# Fitting an antibody to a charged, oily patch

A surface that mixes oily side chains with charged ones poses a tricky problem. A binder gains by covering the nonpolar groups, but every charge it shields from water along the way needs a suitable partner. This site on a TIGR03809 family protein from Methylobacterium is such a surface: its helices and a short loop display leucines and aromatic rings among arginines and acidic residues.

The target sequence: MDIERLAETESTLSITDRLWRAEMRKVFGSDGVLLHGFGAERQGAPGTRLRTAFEARRSAIAAWRHVRRPAA

The starting antibody Fv: VH: EVQLVESGGGLVKPGGSLRLSCAASGFTISSYDMHWVRQAPGKGLEWVSSIFSDEITIYYADSVKGRFTISRDNSGNSLFLQMNSLRVEDTAVYYCARDDRVSGSSYYYGLFDNWGQGTLVTVSS VL: QSVLTQTPSASGTPGQRVTISCSGSRSNIGDNFVYWFQQFPGAAPQLLIYRNNKRQSGVPARFSGSKSDTSASLAISGLRSEDEAHYYCAAADLFFEEVVFGGGTKVTVL

Computed backbone of the complex, before any changes:
């Protein structure tokens, strides 16, 4: 496991997660993450700021998972 | 009355494939998020996969990603799990489950509010 | 392997109060609703408690749920022999984009 790469991916994930949560609260209100964060609505409509934040976060999660996984 | 009935389980050797089916009645699966959850003998519950009502959002547990494919047939009101490259650790009772959330709702009232009876998959040489 | 930590067993005599704990993290229990499931031997799980503390239709009032920070609790007051079952907590995890379960608690009525 590459410890430097793990730290980079954790940092990116933290940043993108905070941004996505902010957009969720903006669109759905203060409980937006609680009520909509696991469902399909978490991705936002195409062309919106929420969609952009969702996609950045999804990419950060994927990168972070990849660094953590043993080879298949 | 909401009912879910799984079928397609059985005995298979490691590396083999099985296709599980879940027949739904009393509701229309196209309007609901649907899930597979499994339970190894004597063990706890493990979420396997979800397919959301938007037909775009699909999730898999890391342990099955790349090997299992969730799908549905809306005209047949059925959910499926295609399981390839099966391993001994995939041995479990597989349950089909529904959320109580209807598409377009702002509330997530229940997670897995209805379950089938399960179908047993045994992966053994 | 369970992400949520449950007490593995609990027991009581009829009429007693039994409490089951479930411990997780911010990304699951902290940020999401907690759900509880009851499972009798040989049967599928059934939803018991949803949205931390709401009883599903048909669930007796002696069952109650609560959540504080990253931990959740299920209490059974007035324990009855028919409550002997396994109990599981669950929550979505927003970080891993998955549903996580506790390892289960076997409740025994003495």
């Amino acid at each position: 496991m590459d410890i430097e790469r793990l730290a980079e991916t954790e940092s990116t994930l933290s940043i993108t997660d905070r941004l996505w949560r902010a957009e969720m609260r903006k669109v759905f209100g203060s409980d937006g993450v609680l009520l909509h964060g696991f469902g399909a609505e978490r991705q936002g409509a195409p062309g919106t700021r929420l969609r952009t934040a969702f996609e950045a976060r999804r990419s950060a999660i994927a990168a972070w998972r990849h660094v953590r996984r043993p080879a298949a | 009355e909401v009912q879910l009935v799984e079928s397609g389980g059985g005995l298979v050797k490691p590396g083999g494939s099985l296709r599980l089916s879940c027949a739904a009645s009393g509701f229309t699966i196209s309007s609901y998020d649907m899930h597979w959850v499994r339970q190894a003998p004597g063990k706890g519950l493990e979420w396997v996969s979800s397919i959301f009502s938007d037909e775009i959002t699909i999730y898999y547990a890391d342990s099955v990603k790349g090997r299992f494919t969730i799908s549905r047939d809306n005209s047949g009101n059925s959910l499926f799990l295609q399981m390839n490259s099966l391993r001994v650790e995939d041995t479990a009772v597989y349950y089909c489950a529904r959320d109580d959330r209807v598409s377009g709702s702002s509330y997530y009232y229940g997670l897995f509010d209805n379950w089938g009876q399960g179908t047993l998959v045994t992966v053994s040489s | 392997q369970s992400v949520l930590t449950q007490t593995p067993s609990a027991s009581g005599t009829p009429g007693q109060r039994v409490t089951i704990s479930c411990s997780g993290s911010r990304s699951n229990i902290g940020d999401n609703f907690v759900y509880w499931f009851q499972q009798f031997p040989g049967a599928a799980p059934q939803l018991l408690i949803y949205r931390n503390n709401k009883r599903q239709s048909g669930v007796p009032a002696r069952f109650s749920g609560s959540k504080s920070d990253t931990s959740a609790s299920l209490a059974i007051s007035g324990l009855r022999s028919e409550d002997e079952a396994h109990y599981y907590c669950a929550a979505a995890d927003l970080f891993f984009e998955e549903v996580v379960f506790g390892g289960g608690t076997k409740v025994t009525v003495l």

Binder residues are marked HC (heavy chain) or LC (light chain), and unmarked residues belong to the target. Numbering runs sequentially along each chain. Every structure and outcome here comes from computation, with nothing measured in the lab.

At the start, CDR-L3 and CDR-H2 meet the target's loop around F38, while CDR-L1 and CDR-H3 lie against L34 and L35. Each variant is compared with the baseline, the best design so far.

## 1. HC F52S

HC F52S is predicted to bind more weakly, so the baseline stays. In CDR-H2, the phenylalanine rests against F38 and G39. Serine is probably too small and polar to cover that loop, though the variant has no reliable modelled pose to check.

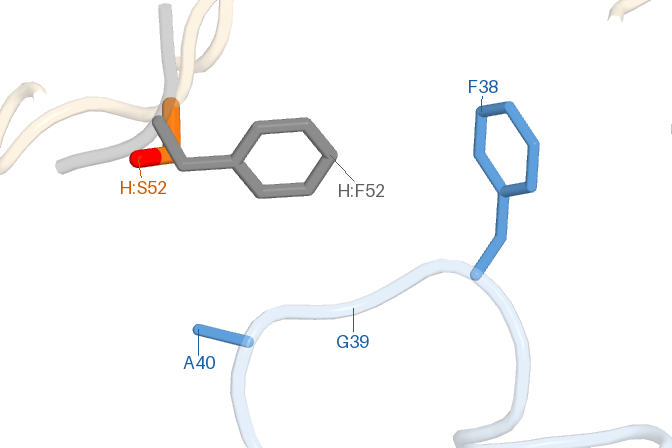
HC F52S near target F38, G39 and A40, with the old side chain in gray, the new one in orange and target residues in blue. Throughout, dashed lines are the polar contacts of just the one model drawn; some don't hold up in repeat predictions, and the text doesn't count them.

## 2. LC N32S, LC F96L and LC E98A

With LC N32S, LC F96L and LC E98A, predicted affinity rises, and all three join the baseline. LC position 32, in CDR-L1, only grazes L34 before and after, as LC position 98, in CDR-L3, does F38. LC L96 keeps the backbone hydrogen bond to R65 but gives up the ring's contact with W64.

Nearby, LC E97 gains a salt bridge to R65, and LC L94 loses contact with W20. CDR-L3 may be settling differently, but no single change can take the credit.

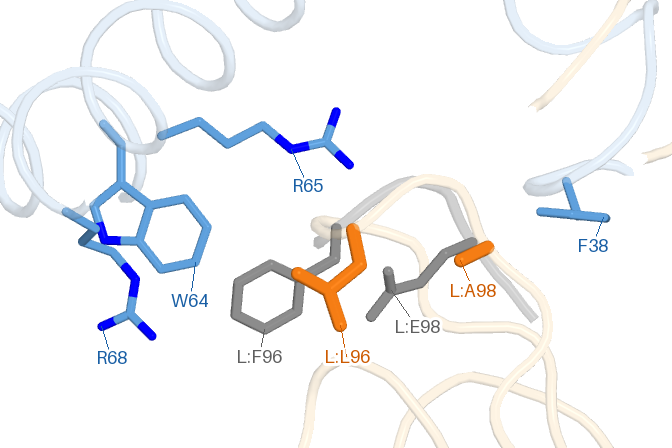
LC F96L and LC E98A with target F38, W64, R65 and R68.

## 3. HC F52S, LC S32D and LC F95Y

Combining HC F52S, LC S32D and LC F95Y is predicted to be very harmful, and none is kept. In the baseline, HC F52 covers F38 and G39, LC S32 skims L34, and LC F95 lies against L13, D17 and R57. The new pose is too uncertain to read. HC F52S is unfavorable alone, and the added charge or hydroxyl may compound the loss.

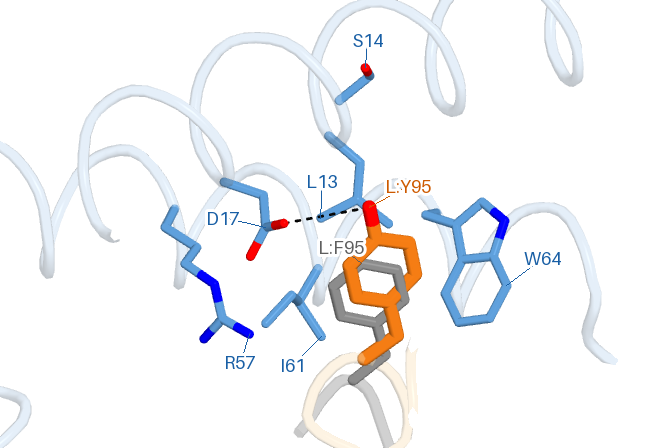
LC F95Y among target L13, D17, R57, I61 and W64.

## 4. LC L96M

LC L96M leaves predicted affinity about the same, so leucine stays. Methionine preserves the backbone hydrogen bond to R65 and adds contact with W64. A backbone bond needs no particular side chain, which may explain why either nonpolar residue serves.

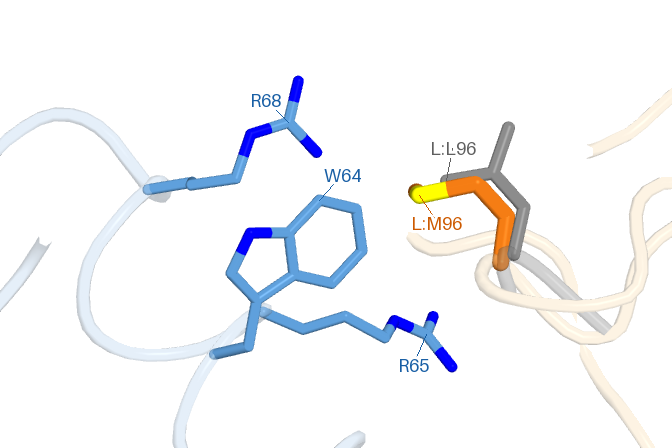
LC L96M beside target W64, R65 and R68.

## 5. LC D31G

LC D31G is predicted to bind more tightly and becomes the baseline. The CDR-L1 aspartate forms a salt bridge with R21, whereas glycine merely brushes R21, V33 and L34. However, LC R26 now gains a salt bridge to D17 and a backbone hydrogen bond to R21.

Glycine's flexibility may let the loop fit more closely. That apparently outweighs bringing LC R26 near the positive R18 and losing the contacts of HC T57 with A40, LC F95 with R57 and LC E97 with R65.

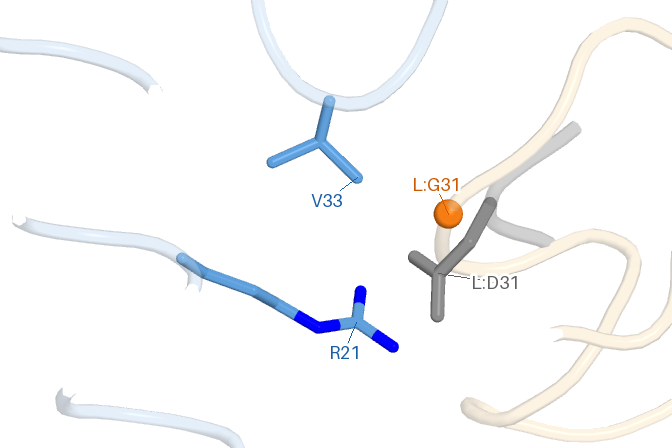
LC D31G next to target R21 and V33.

## 6. HC F52N, HC S106G and LC V99P

Predicted affinity falls with HC F52N, HC S106G and LC V99P, and the baseline holds. HC G106, in CDR-H3, makes a new hydrogen bond between its backbone and that of L35. But HC N52 and LC P99 lose their predecessors' contacts with F38, HC Y59 loses its packing against F38 and hydrogen bond to R42, and HC D62 loses its salt bridge to R65.

Uncovering F38 is a plausible cause, evidently not offset by LC F95 reaching R57 and I61 or LC E97 pairing with R65.

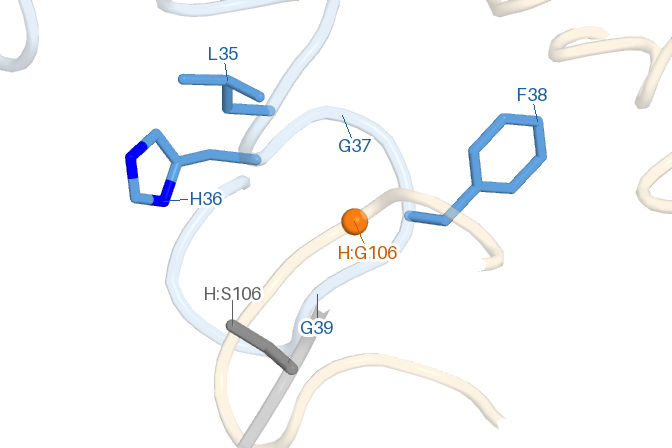
HC S106G near target L35 through G39, with the old binder laid onto the new pose.

## 7. LC S32M

LC S32M is predicted to be harmful, and serine remains. Where serine just grazes L34, methionine reaches V33, but LC G30 loses its backbone hydrogen bond to R21. The longer side chain may gain its contact by nudging CDR-L1 out of place.

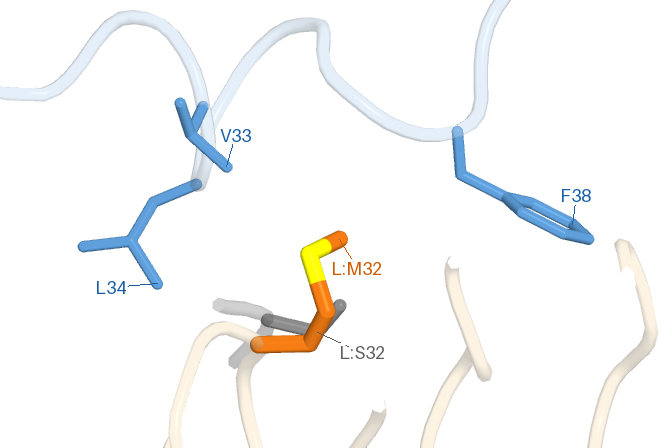
LC S32M with target V33, L34 and F38.

## 8. LC F95I

LC F95I raises predicted affinity and is carried forward. Both side chains touch L13 and W64, but isoleucine trades the ring's contact with D17 for one with I61. A hydrocarbon side chain offers little to a charged aspartate, so the wholly nonpolar set of partners probably suits it better.

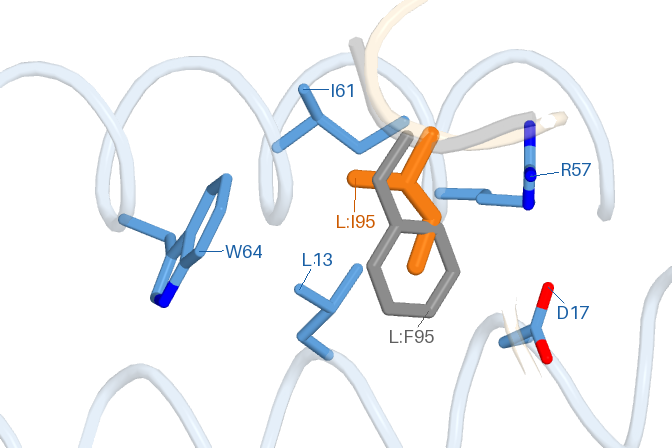
LC F95I among target L13, D17, R57, I61 and W64.

## 9. HC T57W, LC G31E and LC S32G

The variant with HC T57W, LC G31E and LC S32G is predicted to bind much more weakly and is dropped. In CDR-H2, threonine hardly reaches F38 and A40, while tryptophan spreads over A40, Q43 and F54. LC G32 still skims L34, and LC E97 gains a salt bridge to R65.

LC E31 pairs with R21 but also approaches the negative D17. LC R26 loses its backbone bond to R21, and LC L96 loses the W64 contact it has in this baseline. Repulsion and a displaced CDR-L1 could be responsible, though the changes cannot be separated.

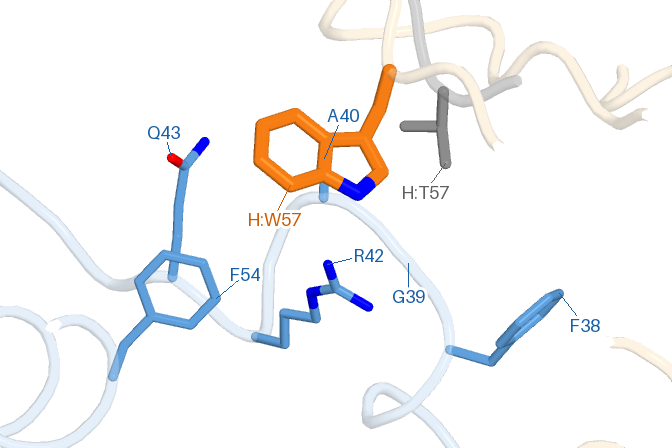
HC T57W near target F38, A40, R42, Q43 and F54.

## 10. HC Y59T, LC F33Y and LC L94K

With HC Y59T, LC F33Y and LC L94K, predicted affinity falls sharply, and the baseline stands. All three original residues are well connected. HC Y59 packs against and hydrogen bonds to F38 and R42, and LC F33 covers L34 and L35. LC L94 nestles among W20, G37 and F38, with a backbone hydrogen bond to R57.

No trustworthy pose emerges for the variant. Threonine probably lacks tyrosine's reach, and lysine would bring a charge into an oily spot bordered by arginines.

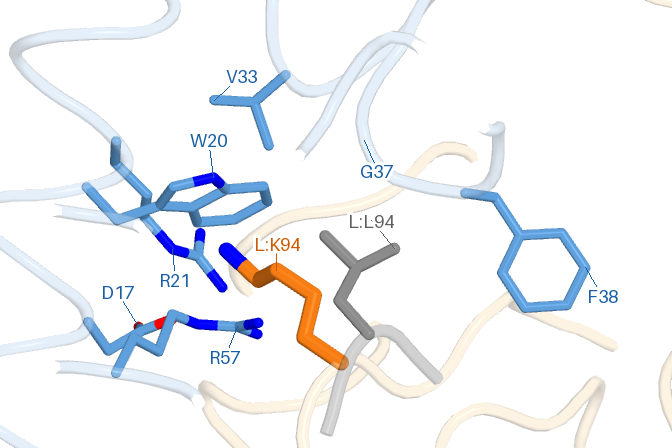
LC L94K near target W20, R21, G37, F38 and R57, with the variant laid onto the earlier design's pose.

## 11. HC F112M

HC F112M is predicted to be harmless but brings no clear gain, so it is not adopted. Neither side chain at this CDR-H3 position keeps contact with the target, which likely explains the indifference.

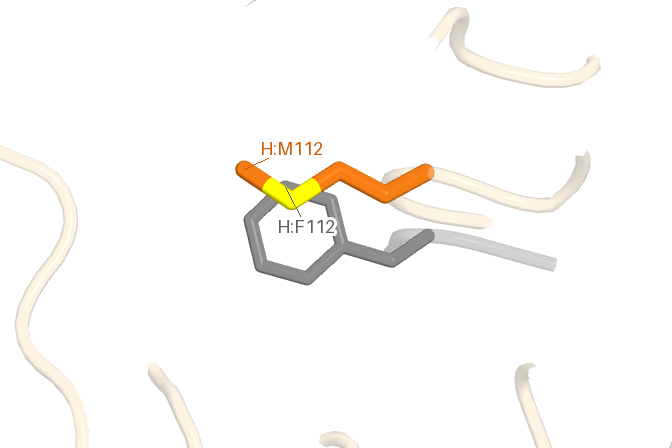
HC F112M, with no target residue close enough to draw.

## 12. HC R101K, HC Y108S and LC A92P

Together, HC R101K, HC Y108S and LC A92P are predicted to be helpful, and they enter the baseline. In CDR-H3, HC position 101 has no lasting target contact before or after, and HC S108 gives up tyrosine's faint touch on L35. LC P92 lies against F38 just as alanine does. Proline might stiffen CDR-L3, but the contacts do not explain the gain.

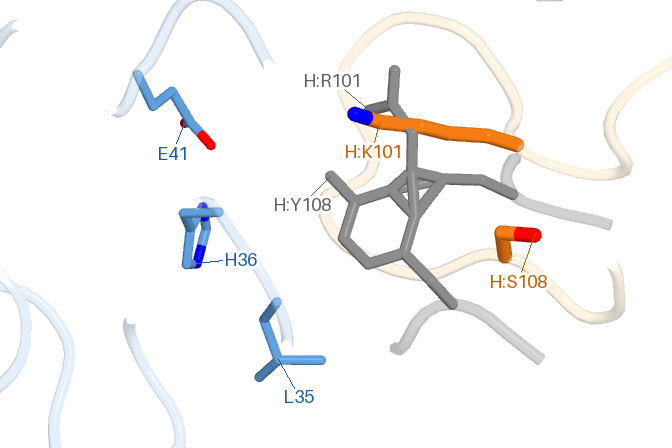
HC Y108S and HC R101K with target L35, H36 and E41.

## 13. LC I95E

LC I95E is predicted to bind far more weakly, so isoleucine stays. Glutamate loses the packing against L13, I61 and W64 and sits near D17, while the salt bridge from HC D62 to R65 also disappears. The change probably pays twice, by uncovering a nonpolar patch and by bringing negative charges together.

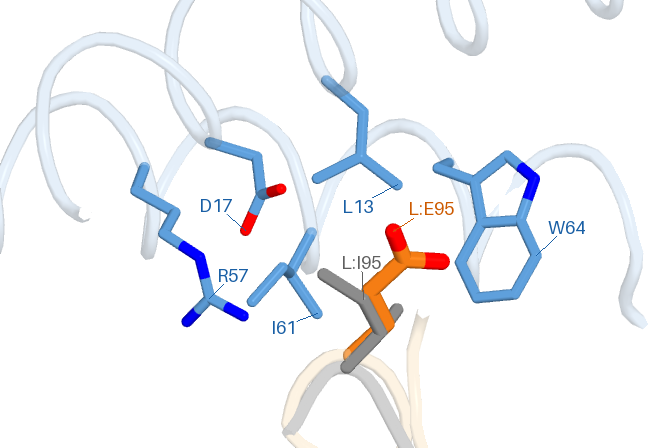
LC I95E among target L13, D17, R57, I61 and W64.

## 14. HC F112M

Tried on the updated baseline, HC F112M again leaves predicted affinity essentially level and is not kept. As before, neither phenylalanine nor methionine steadily engages the target.

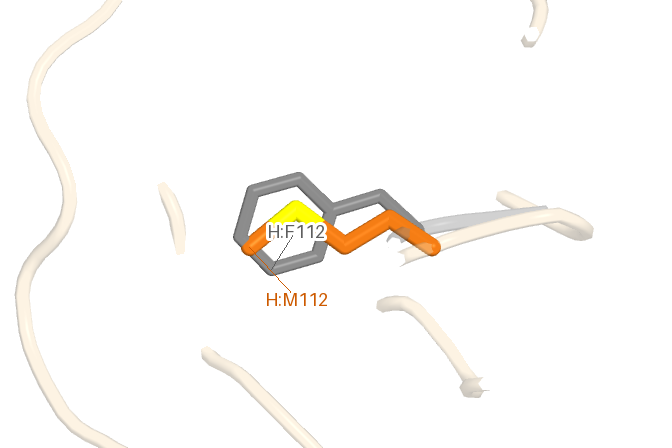
HC F112M, with no target residue within drawing range.

## 15. LC G31D, LC P92A and LC A98E

LC G31D, LC P92A and LC A98E restore three starting residues, and predicted affinity falls, leaving the baseline in place. LC A92 keeps the contact with F38. New salt bridges link LC D31 to R21, LC E98 to R65 and HC D62 to R69.

Meanwhile, LC R26 leaves R18, shedding both packing and a like-charge encounter, and loses its backbone bond to R21. As in variant 5, the seating of CDR-L1 seems to matter more than added charge pairs.

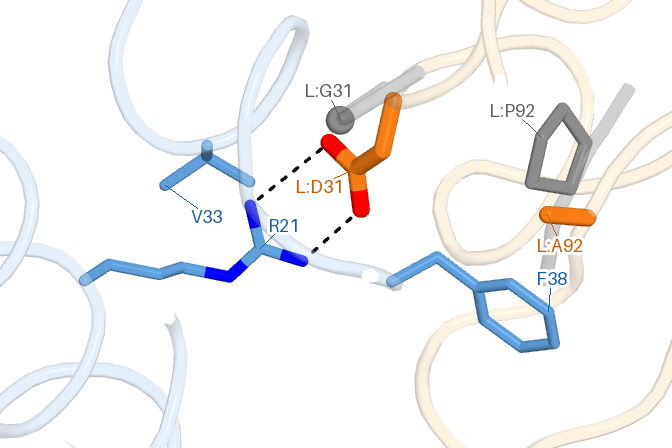
LC G31D and LC P92A with target R21, V33 and F38.

## 16. LC I95L

LC I95L is predicted to be very harmful and is set aside. Leucine still touches L13 and W64 but misses I61, and LC R26 loses its salt bridge to D17 and its contact with R18. The two side chains are isomers that differ in where they branch, so shape appears to matter here, with effects reaching into CDR-L1.

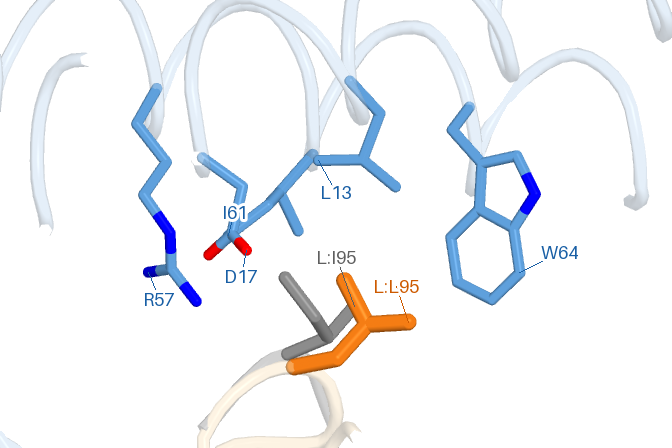
LC I95L among target L13, D17, R57, I61 and W64.

## What this target wants from a binder

The best design is variant 12, predicted to bind far more tightly than the start, with a confidently modelled interface. It carries HC R101K, HC Y108S, LC D31G, LC N32S, LC A92P, LC F95I, LC F96L and LC E98A.

Its sequence: VH: EVQLVESGGGLVKPGGSLRLSCAASGFTISSYDMHWVRQAPGKGLEWVSSIFSDEITIYYADSVKGRFTISRDNSGNSLFLQMNSLRVEDTAVYYCARDDKVSGSSYSYGLFDNWGQGTLVTVSS VL: QSVLTQTPSASGTPGQRVTISCSGSRSNIGGSFVYWFQQFPGAAPQLLIYRNNKRQSGVPARFSGSKSDTSASLAISGLRSEDEAHYYCAAPDLILEAVVFGGGTKVTVL

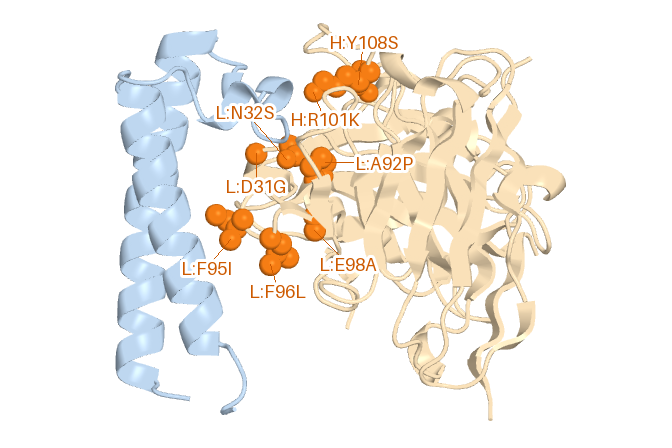
The final complex, with the target in pale blue, the binder in pale orange and side chains that differ from the start as orange spheres.

The predictions favor surrounding F38 with aromatic and nonpolar side chains: HC F52, HC Y59, LC P92, LC L94 and LC V99. Nearby, the ring of LC F33 covers L34 and L35, and HC Y107 joins it on L35. For the patch formed by L13, I61 and W64, they prefer isoleucine at LC position 95 over phenylalanine, and strongly over leucine or glutamate. LC position 96 accepts leucine or methionine.

In CDR-L1, they favor glycine at LC position 31 and serine over methionine at LC position 32, with LC R26 and LC G30 making backbone bonds to R21. Salt bridges from LC R26 to D17, LC E97 to R42 and HC D62 to R65 accompany this packing.

The predictions argue against small polar residues at HC position 52 and acids at LC positions 31 and 95. Although the site is rich in arginine, an extra salt bridge is not expected to help when it costs the fit of a loop.